What Makes a Better Minibinder for Universal Stress Protein A

Target, bacterial universal stress protein A: MSLYKKILLLLDCSKVDEVIIDHVLKLSQIHKSSVHLFHVVHAHTLDQERYLIEKTKECFEKAENFFKDNQIEVTNSYKLGEPEDEVLKIVNEGNWDLVCLATHGHKGIKDFLEGSVSDVLKHSTDKPILMIRGKLK

Starting binder: MEIEEEVKEFEKEVYKIFKKSKKKNIDKDIIAKSVIDAYKAFLKKHEKNKKRKHVPVELPFNIDDESVDILIYANKEQFPELLLSILEVLAMDN

Structure prediction before any mutation:
């Protein structure tokens, strides 16, 4: 019996995504899941916003091709806003069976920015969460 | 808090199972059974305190010398199934 029919995959749209995408593909093959890709665009200027939206679309296209090439149903969406707020909204509003994200394992400024989403999810939802932490060499 | 200490003891048992399995080149299904049995024993030991709310369990474990840790954050009803699914994924890489 499939336990995880709808998987939410929170993409960072950076190299850290490479750590989790293959694991989520294999998990989706085991459970015959559909995968929804989600990213939050956090921009301070209109020029940055346009650039980040374009990068988000490139990120999704690459990830979707990977899932589609392996016969996994995949969709995507993005939101403009604060990562913590928008991630929490989609996690709570959707009927997800599993929430997946990669996090940076690097200490310092990146941990400060990345830890806020992980901490919010840990305290704000009852859905199971799979996190994969990559360590920088 | 007392439940967090008990979770850390469980995490240490899981770590021992994986470390021992690497030394003996043990089959992944045996590893999964050992981890699930340890988790069930942990739940049974703490089941008598019905006032306790179970917190999601975060299990950092490194299966290869690669710079990747797998973290499972799930309640007691969700954890065994998610763990088994992740162990099955890891077996597909071999």

All structures and effects below come from computer prediction, and real binding may differ.

Q: The starting binder is our first parent sequence, the best design so far. Its Val68, in the second strand, rests against target Val19 and Ile132. Would valine 68 to leucine be a predicted gain or loss for binding?

A: Neither one, so the parent stays. Leucine keeps Ile132 but loses Val19, suggesting that this hydrophobic contact has some leeway.

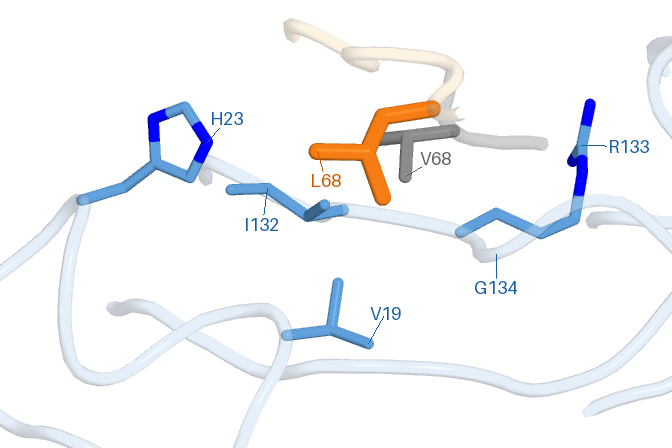
Valine 68 to leucine near target Val19 and Ile132, with the old side chain gray, the new one orange and target residues blue. Dashes in these pictures mark polar contacts in a single prediction; the discussion ignores those that don't recur across predictions.

Q: Binder Ile72, in the same strand, grazes target Ile129 and Leu130, while Leu90, in the third helix, grazes target His23. Does changing isoleucine 72 to methionine and leucine 90 to methionine strengthen predicted binding?

A: No, it stays about the same, and neither edit is kept. Met72 remains marginal and Met90 has no steady target contact. Such peripheral positions probably tolerate similar hydrophobic residues.

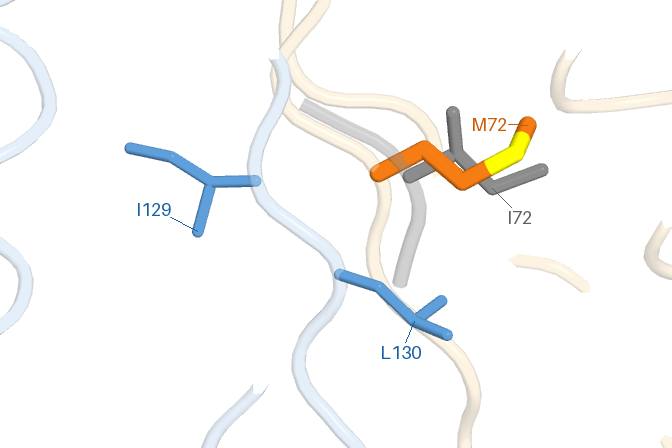
Isoleucine 72 to methionine beside target Ile129 and Leu130.

Q: In the binder's loops, His54 has no steady target contact and Asp93 forms a salt bridge with target Lys26. If I introduce histidine 54 to asparagine and aspartate 93 to glutamate, does predicted binding go down?

A: No, it goes up, and both edits enter the parent sequence. Neither new residue contacts the target steadily, though binder Asp69 now lies against target Arg133. The contacts do not explain the gain, but the Lys26 bridge appears dispensable.

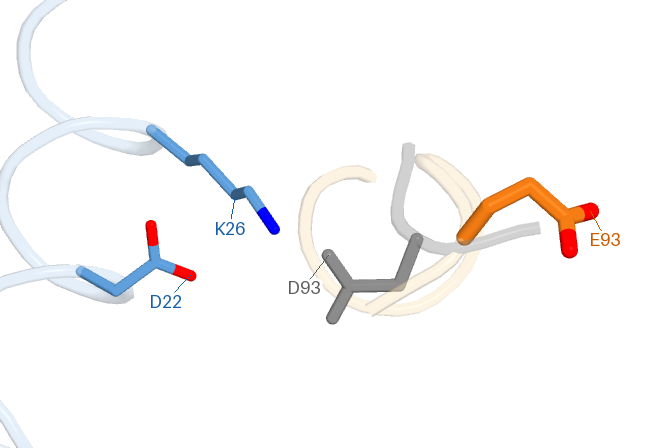
Aspartate 93 to glutamate near target Asp22 and Lys26.

Q: In the binder's strand, Leu71 touches target Ile109, Phe112 and Met131, pairing backbones with the last, and Ala74 touches target Pro128. Is leucine 71 to methionine with alanine 74 to proline a predicted improvement or regression?

A: A large regression, with no reliable bound arrangement. Proline lacks a backbone amide hydrogen and may distort the strand, although its effect cannot be separated from methionine's.

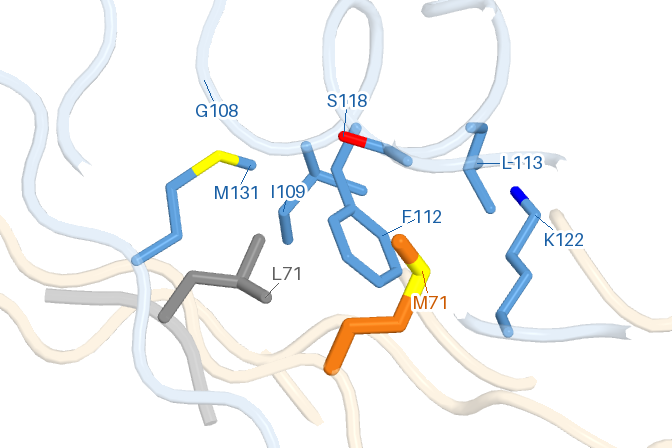
Leucine 71 to methionine, overlaid on the earlier design's pose, near target Ile109, Phe112 and Met131.

Q: Would leucine 71 to lysine alone, at that same binder position against target Ile109, Phe112 and Met131, be a predicted gain or loss?

A: A gain, and it is carried forward. Lys71 keeps the backbone hydrogen bond and packing with Met131, presumably using its long carbon stem, but leaves Ile109 and Phe112. Those hydrophobic contacts seem optional, though why lysine does better is unclear.

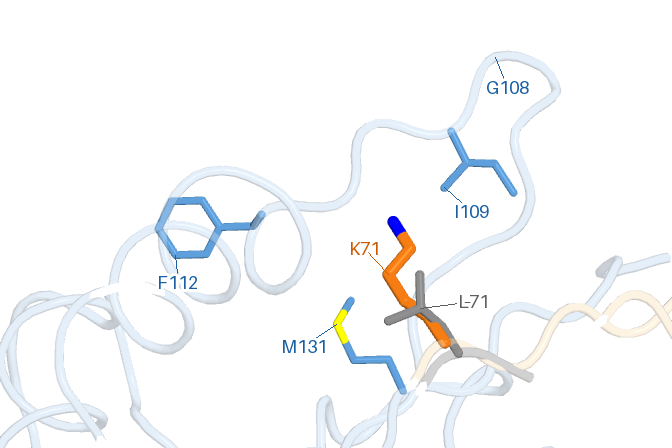
Leucine 71 to lysine near target Ile109, Phe112 and Met131.

Q: Binder Ala74 now just brushes target Pro128. Leu82, in the third helix, nestles against target Tyr4 and Leu98 and hydrogen-bonds to Tyr4 through its backbone. Does alanine 74 to asparagine with leucine 82 to glutamine strengthen predicted binding?

A: No, it gets much weaker. Asn74 touches Pro128, and Gln82 touches target Leu3 and Tyr4 but loses Leu98 and the hydrogen bond. Binder Gln78 also loses its contacts. A polar amide probably suits this hydrophobic patch poorly.

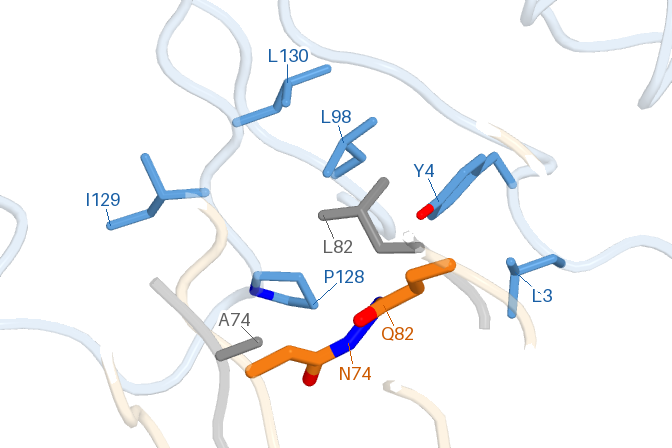
Leucine 82 to glutamine and alanine 74 to asparagine near target Tyr4, Leu98 and Pro128.

Q: Binder Asn54 skims target Lys122, and Ile72 skims target Ile129 and Leu130. If I introduce asparagine 54 to phenylalanine and isoleucine 72 to proline, does predicted binding drop?

A: Yes, sharply. Phe54 finds no steady partner, Pro72 stays marginal, and binder Lys71 approaches the likewise positive target Arg133. Proline may bend the pairing strand in a way the earlier methionine did not.

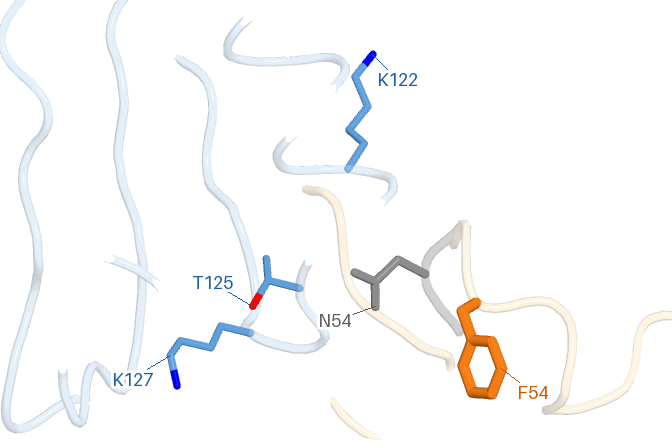
Asparagine 54 to phenylalanine near target Lys122, Thr125 and Lys127.

Q: On the binder's third helix, Ser85 hydrogen-bonds to target His31, and Val89 sits against target His23, Lys26 and Leu27. Is serine 85 to histidine with valine 89 to alanine a predicted improvement or regression?

A: A large regression, leaving no trustworthy model of the complex. Histidine may crowd the serine's site, alanine may leave a gap against the target helix, or both.

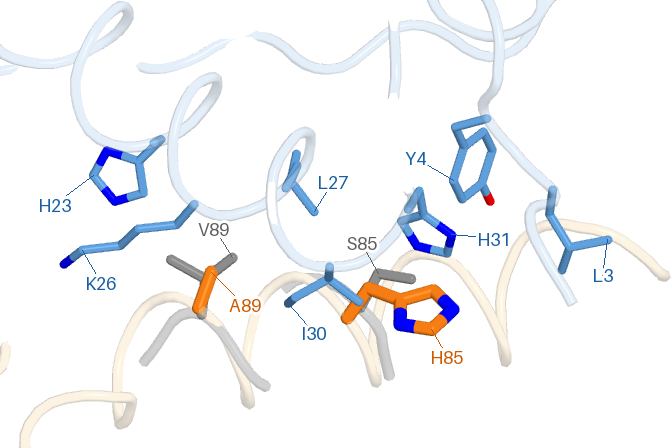
Serine 85 to histidine and valine 89 to alanine near target His23, Lys26, Leu27 and His31.

Q: Binder Ser67, in the strand, lightly touches target Arg133, Gly134 and Lys135, while helical Glu88 leans on target Ile30. Would serine 67 to proline with glutamate 88 to methionine be a predicted gain or loss?

A: A large loss. Met88 keeps Ile30, but Pro67 grazes only Lys135. Binder Asn94 loses its hydrogen bond to target Lys26, and binder Glu93 nears the similarly negative target Asp22. Both strand and tail may be disturbed.

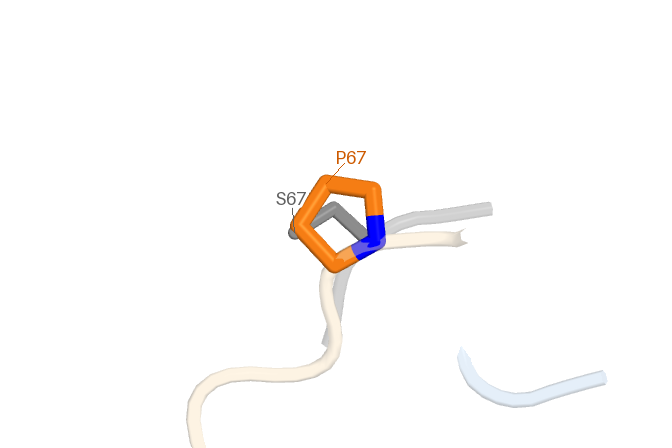
Serine 67 to proline, with no target residue close enough to draw.

Q: Binder Asn54 skims target Lys122, and Met92, in the tail, covers target Lys26 and Ile30. Does asparagine 54 to methionine with methionine 92 to isoleucine strengthen predicted binding?

A: No, it gets far weaker, even though Met54 reaches target Asp126 and Lys127. Ile92 keeps only Ile30, and binder Asn94 and Glu93 shift as in the previous candidate. Branched isoleucine may lack the reach to span both of methionine's partners.

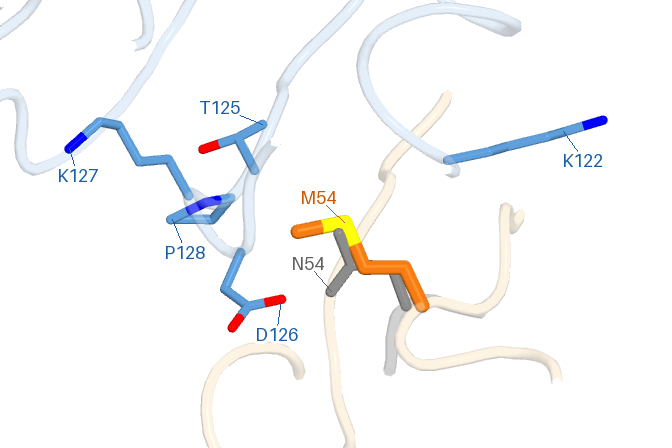
Asparagine 54 to methionine near target Lys122, Asp126 and Lys127.

Q: Binder Ile36, in the second helix, has no steady target contact. Tyr73, in the strand, touches target Lys122 and Ile129 and pairs backbones with Ile129. If I introduce isoleucine 36 to alanine and tyrosine 73 to asparagine, does predicted binding go down?

A: No, it rises, and both edits join the parent sequence. Asn73 preserves those contacts, Ala36 stays off the interface, and binder Ile70 now meets target Ile132. The aromatic ring seems unnecessary, though either edit could be responsible for the gain.

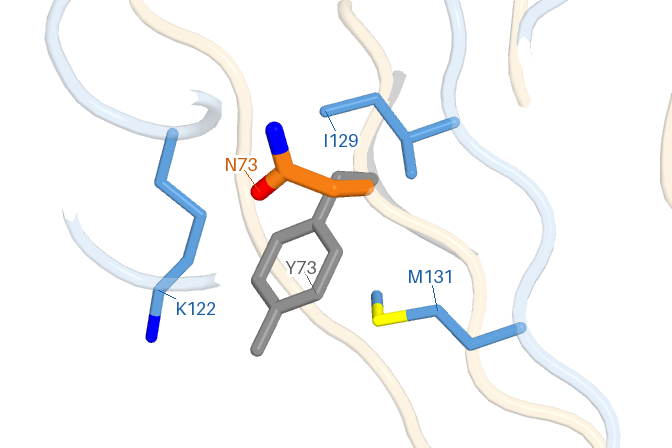
Tyrosine 73 to asparagine near target Lys122, Ile129 and Met131.

Q: Binder Ile70 rests on target Ile132, and Leu82 on target Tyr4 and Leu98. Is isoleucine 70 to lysine with leucine 82 to tryptophan a predicted improvement or regression?

A: A large regression, with no dependable binding pose. Lysine puts a charge at a hydrophobic contact, and tryptophan may be too bulky for leucine's place.

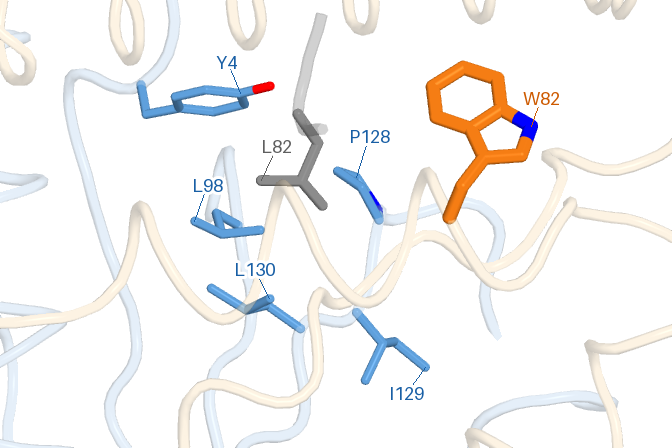
Leucine 82 to tryptophan, overlaid on the earlier design's pose, near target Tyr4, Leu98 and Leu130.

Q: Binder Asp69, in the strand, holds target Arg133 by backbone pairing, packing and a salt bridge. Helical Ile86 touches target His23 and Leu130. Would aspartate 69 to proline with isoleucine 86 to valine be a predicted gain or loss?

A: A loss. Pro69 retains backbone bonding and packing but cannot form the salt bridge. The shorter Val86 keeps only Leu130, while binder Leu90 picks up His23. Either missing contact could matter.

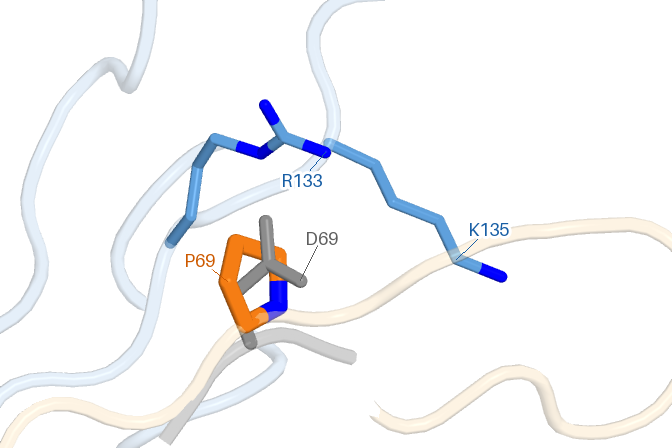
Aspartate 69 to proline near target Arg133 and Lys135.

Q: Binder Lys71 pairs with and lies against target Met131, while Glu88 now only brushes target Ile30. Does lysine 71 to isoleucine with glutamate 88 to proline strengthen predicted binding?

A: No, it weakens greatly. Ile71 keeps the Met131 contacts, Pro88 has no steady partner, and binder Gln78 and Asn94 lose their hydrogen bonds to the target. Proline disrupting the third helix is a plausible cause.

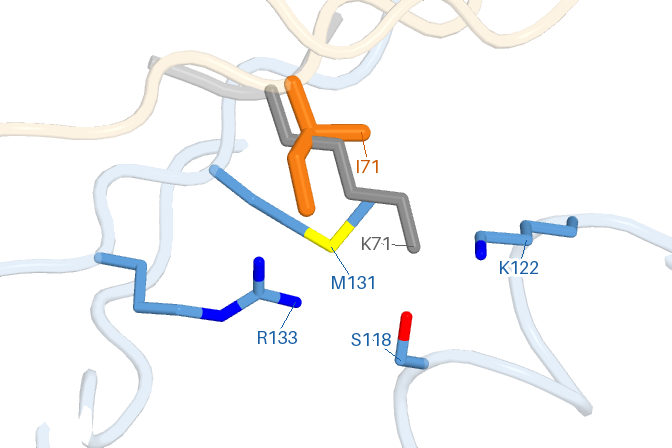
Lysine 71 to isoleucine near target Lys122, Met131 and Arg133.

Q: Take binder Asp69, bridged to target Arg133, and Glu88, brushing target Ile30. If I combine aspartate 69 to proline with glutamate 88 to glutamine, does predicted binding fall?

A: Yes, it drops. Gln88 settles against Ile30, but Pro69 merely grazes target Met131 and Arg133. A new salt bridge from binder Glu66 to target Lys135 apparently cannot make up for the lost grip on Arg133.

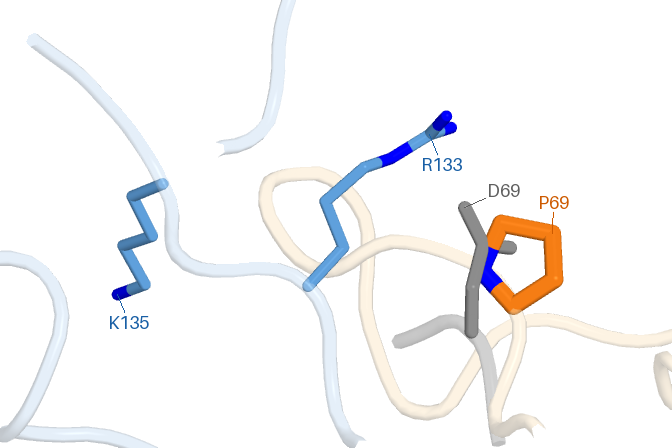
Aspartate 69 to proline beside target Arg133 and Lys135.

Q: Binder Gln78, in the third helix, hydrogen-bonds to the backbone of target Asp126 and touches Pro128. Is glutamine 78 to glycine, together with aspartate 69 to proline at the Arg133 contact, a predicted improvement or regression?

A: A large regression. Pro69 has no steady target contact, and Gly78 trades glutamine's contacts for a backbone bond to target Tyr4, which binder Leu82 loses. The drop exceeds that of the earlier Pro69 candidates, suggesting that glutamine helps position the helix.

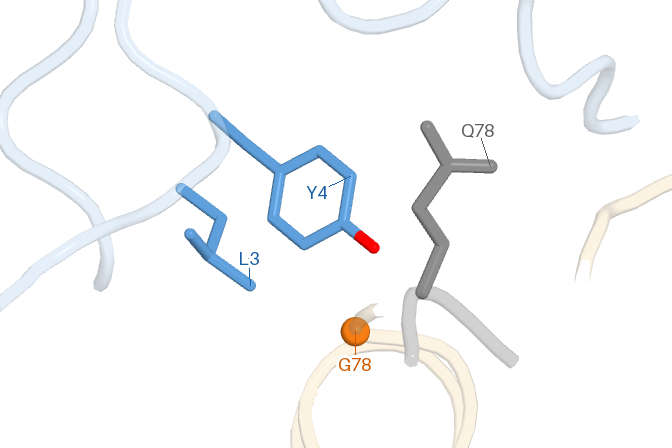
Glutamine 78 to glycine near target Leu3 and Tyr4, with the old binder overlaid on the new pose.

Q: Binder Leu82 lies against target Tyr4 and Leu98, and Val89 against target His23, Lys26 and Leu27. Would leucine 82 to aspartate with valine 89 to leucine be a predicted gain or loss?

A: A large loss, and no convincing complex emerges. Burying a charge among hydrophobic residues is probably costly, and the larger Leu89 may also fit poorly.

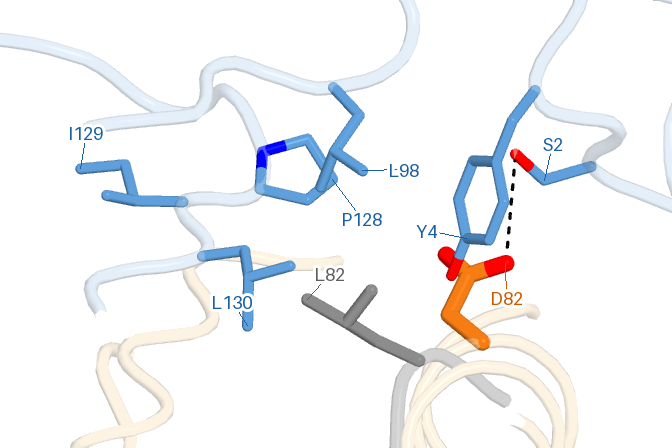
Leucine 82 to aspartate near target Tyr4, Leu98 and Leu130.

Q: Binder Ser34, in the second helix, has no steady contact with the target. Does serine 34 to valine strengthen predicted binding?

A: No, it gets weaker. Val34 also stays off the interface, yet binder Ile70 loses target Ile132. The effect is presumably indirect, through the binder's own fold.

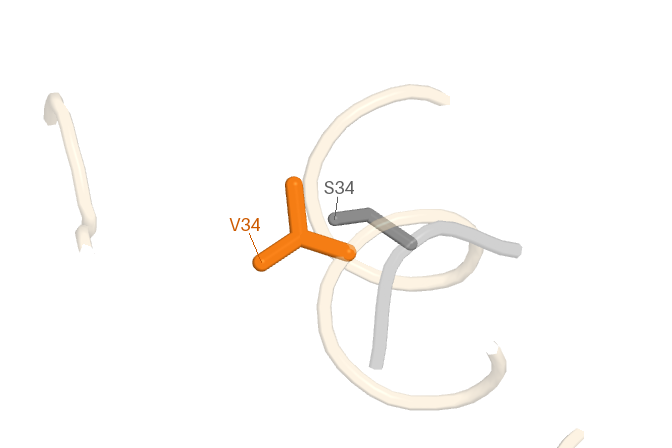
Serine 34 to valine, with no target residue near enough to show.

Q: Binder Gln78 bonds to the backbone of target Asp126 and touches Pro128, while nearby Glu81 touches target Leu3. If I introduce glutamine 78 to asparagine and glutamate 81 to glutamine, does predicted binding go down?

A: Yes, it drops. Gln81 keeps Leu3 and Asn78 keeps Pro128, but the Asp126 bond disappears. Asparagine is probably too short, which fits the earlier result with glycine.

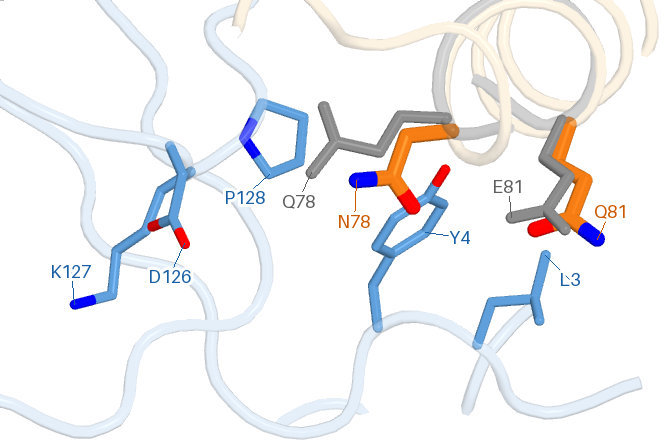
Glutamine 78 to asparagine and glutamate 81 to glutamine near target Leu3, Asp126 and Pro128.

The best design carries isoleucine 36 to alanine, histidine 54 to asparagine, leucine 71 to lysine, tyrosine 73 to asparagine and aspartate 93 to glutamate. It is predicted to bind far better than the starting binder, with a confidently modelled interface.

Final binder: MEIEEEVKEFEKEVYKIFKKSKKKNIDKDIIAKSVADAYKAFLKKHEKNKKRKNVPVELPFNIDDESVDIKINANKEQFPELLLSILEVLAMEN

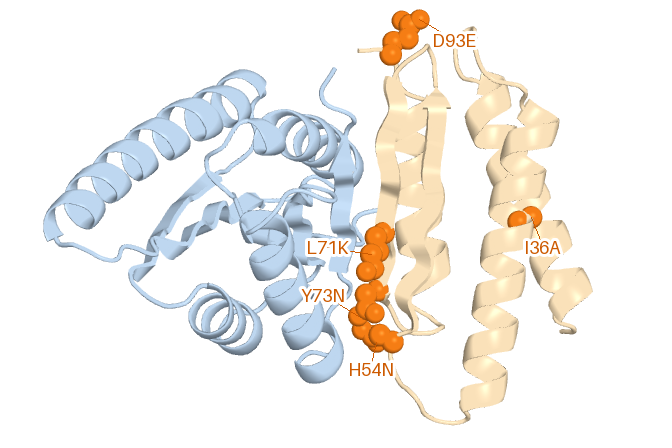
The final complex, with the target pale blue, the binder pale orange and side chains that differ from the start as orange spheres.

The predictions favor a binder strand that pairs its backbone with the target's, with binder Ser67, Asp69, Lys71 and Asn73 meeting target Lys135, Arg133, Met131 and Ile129 respectively. Position 69 appears to want an acid for Arg133 and position 70 a hydrophobic side chain for Ile132. Positions 71 and 73 accept polar residues, and lysine at 71 is the only gain traced to a single edit.

Along the binder's third helix and tail, the predictions favor glutamine at 78 to reach the target's Asp126 backbone, leucine at 82 against Tyr4 and Leu98, and a small polar residue at 85 for His31. Medium hydrophobic side chains suit the rest: binder Ile86 against target His23 and Leu130, Val89 against His23, Lys26 and Leu27, and Met92 across Lys26 and Ile30. These preferences are inferred mostly from paired edits.

The predictions argue against proline in the pairing strand or third helix, polar or oversized residues at 82, and shorter side chains at 78. Positions away from the interface also deserve care, since an edit there can lower predicted binding.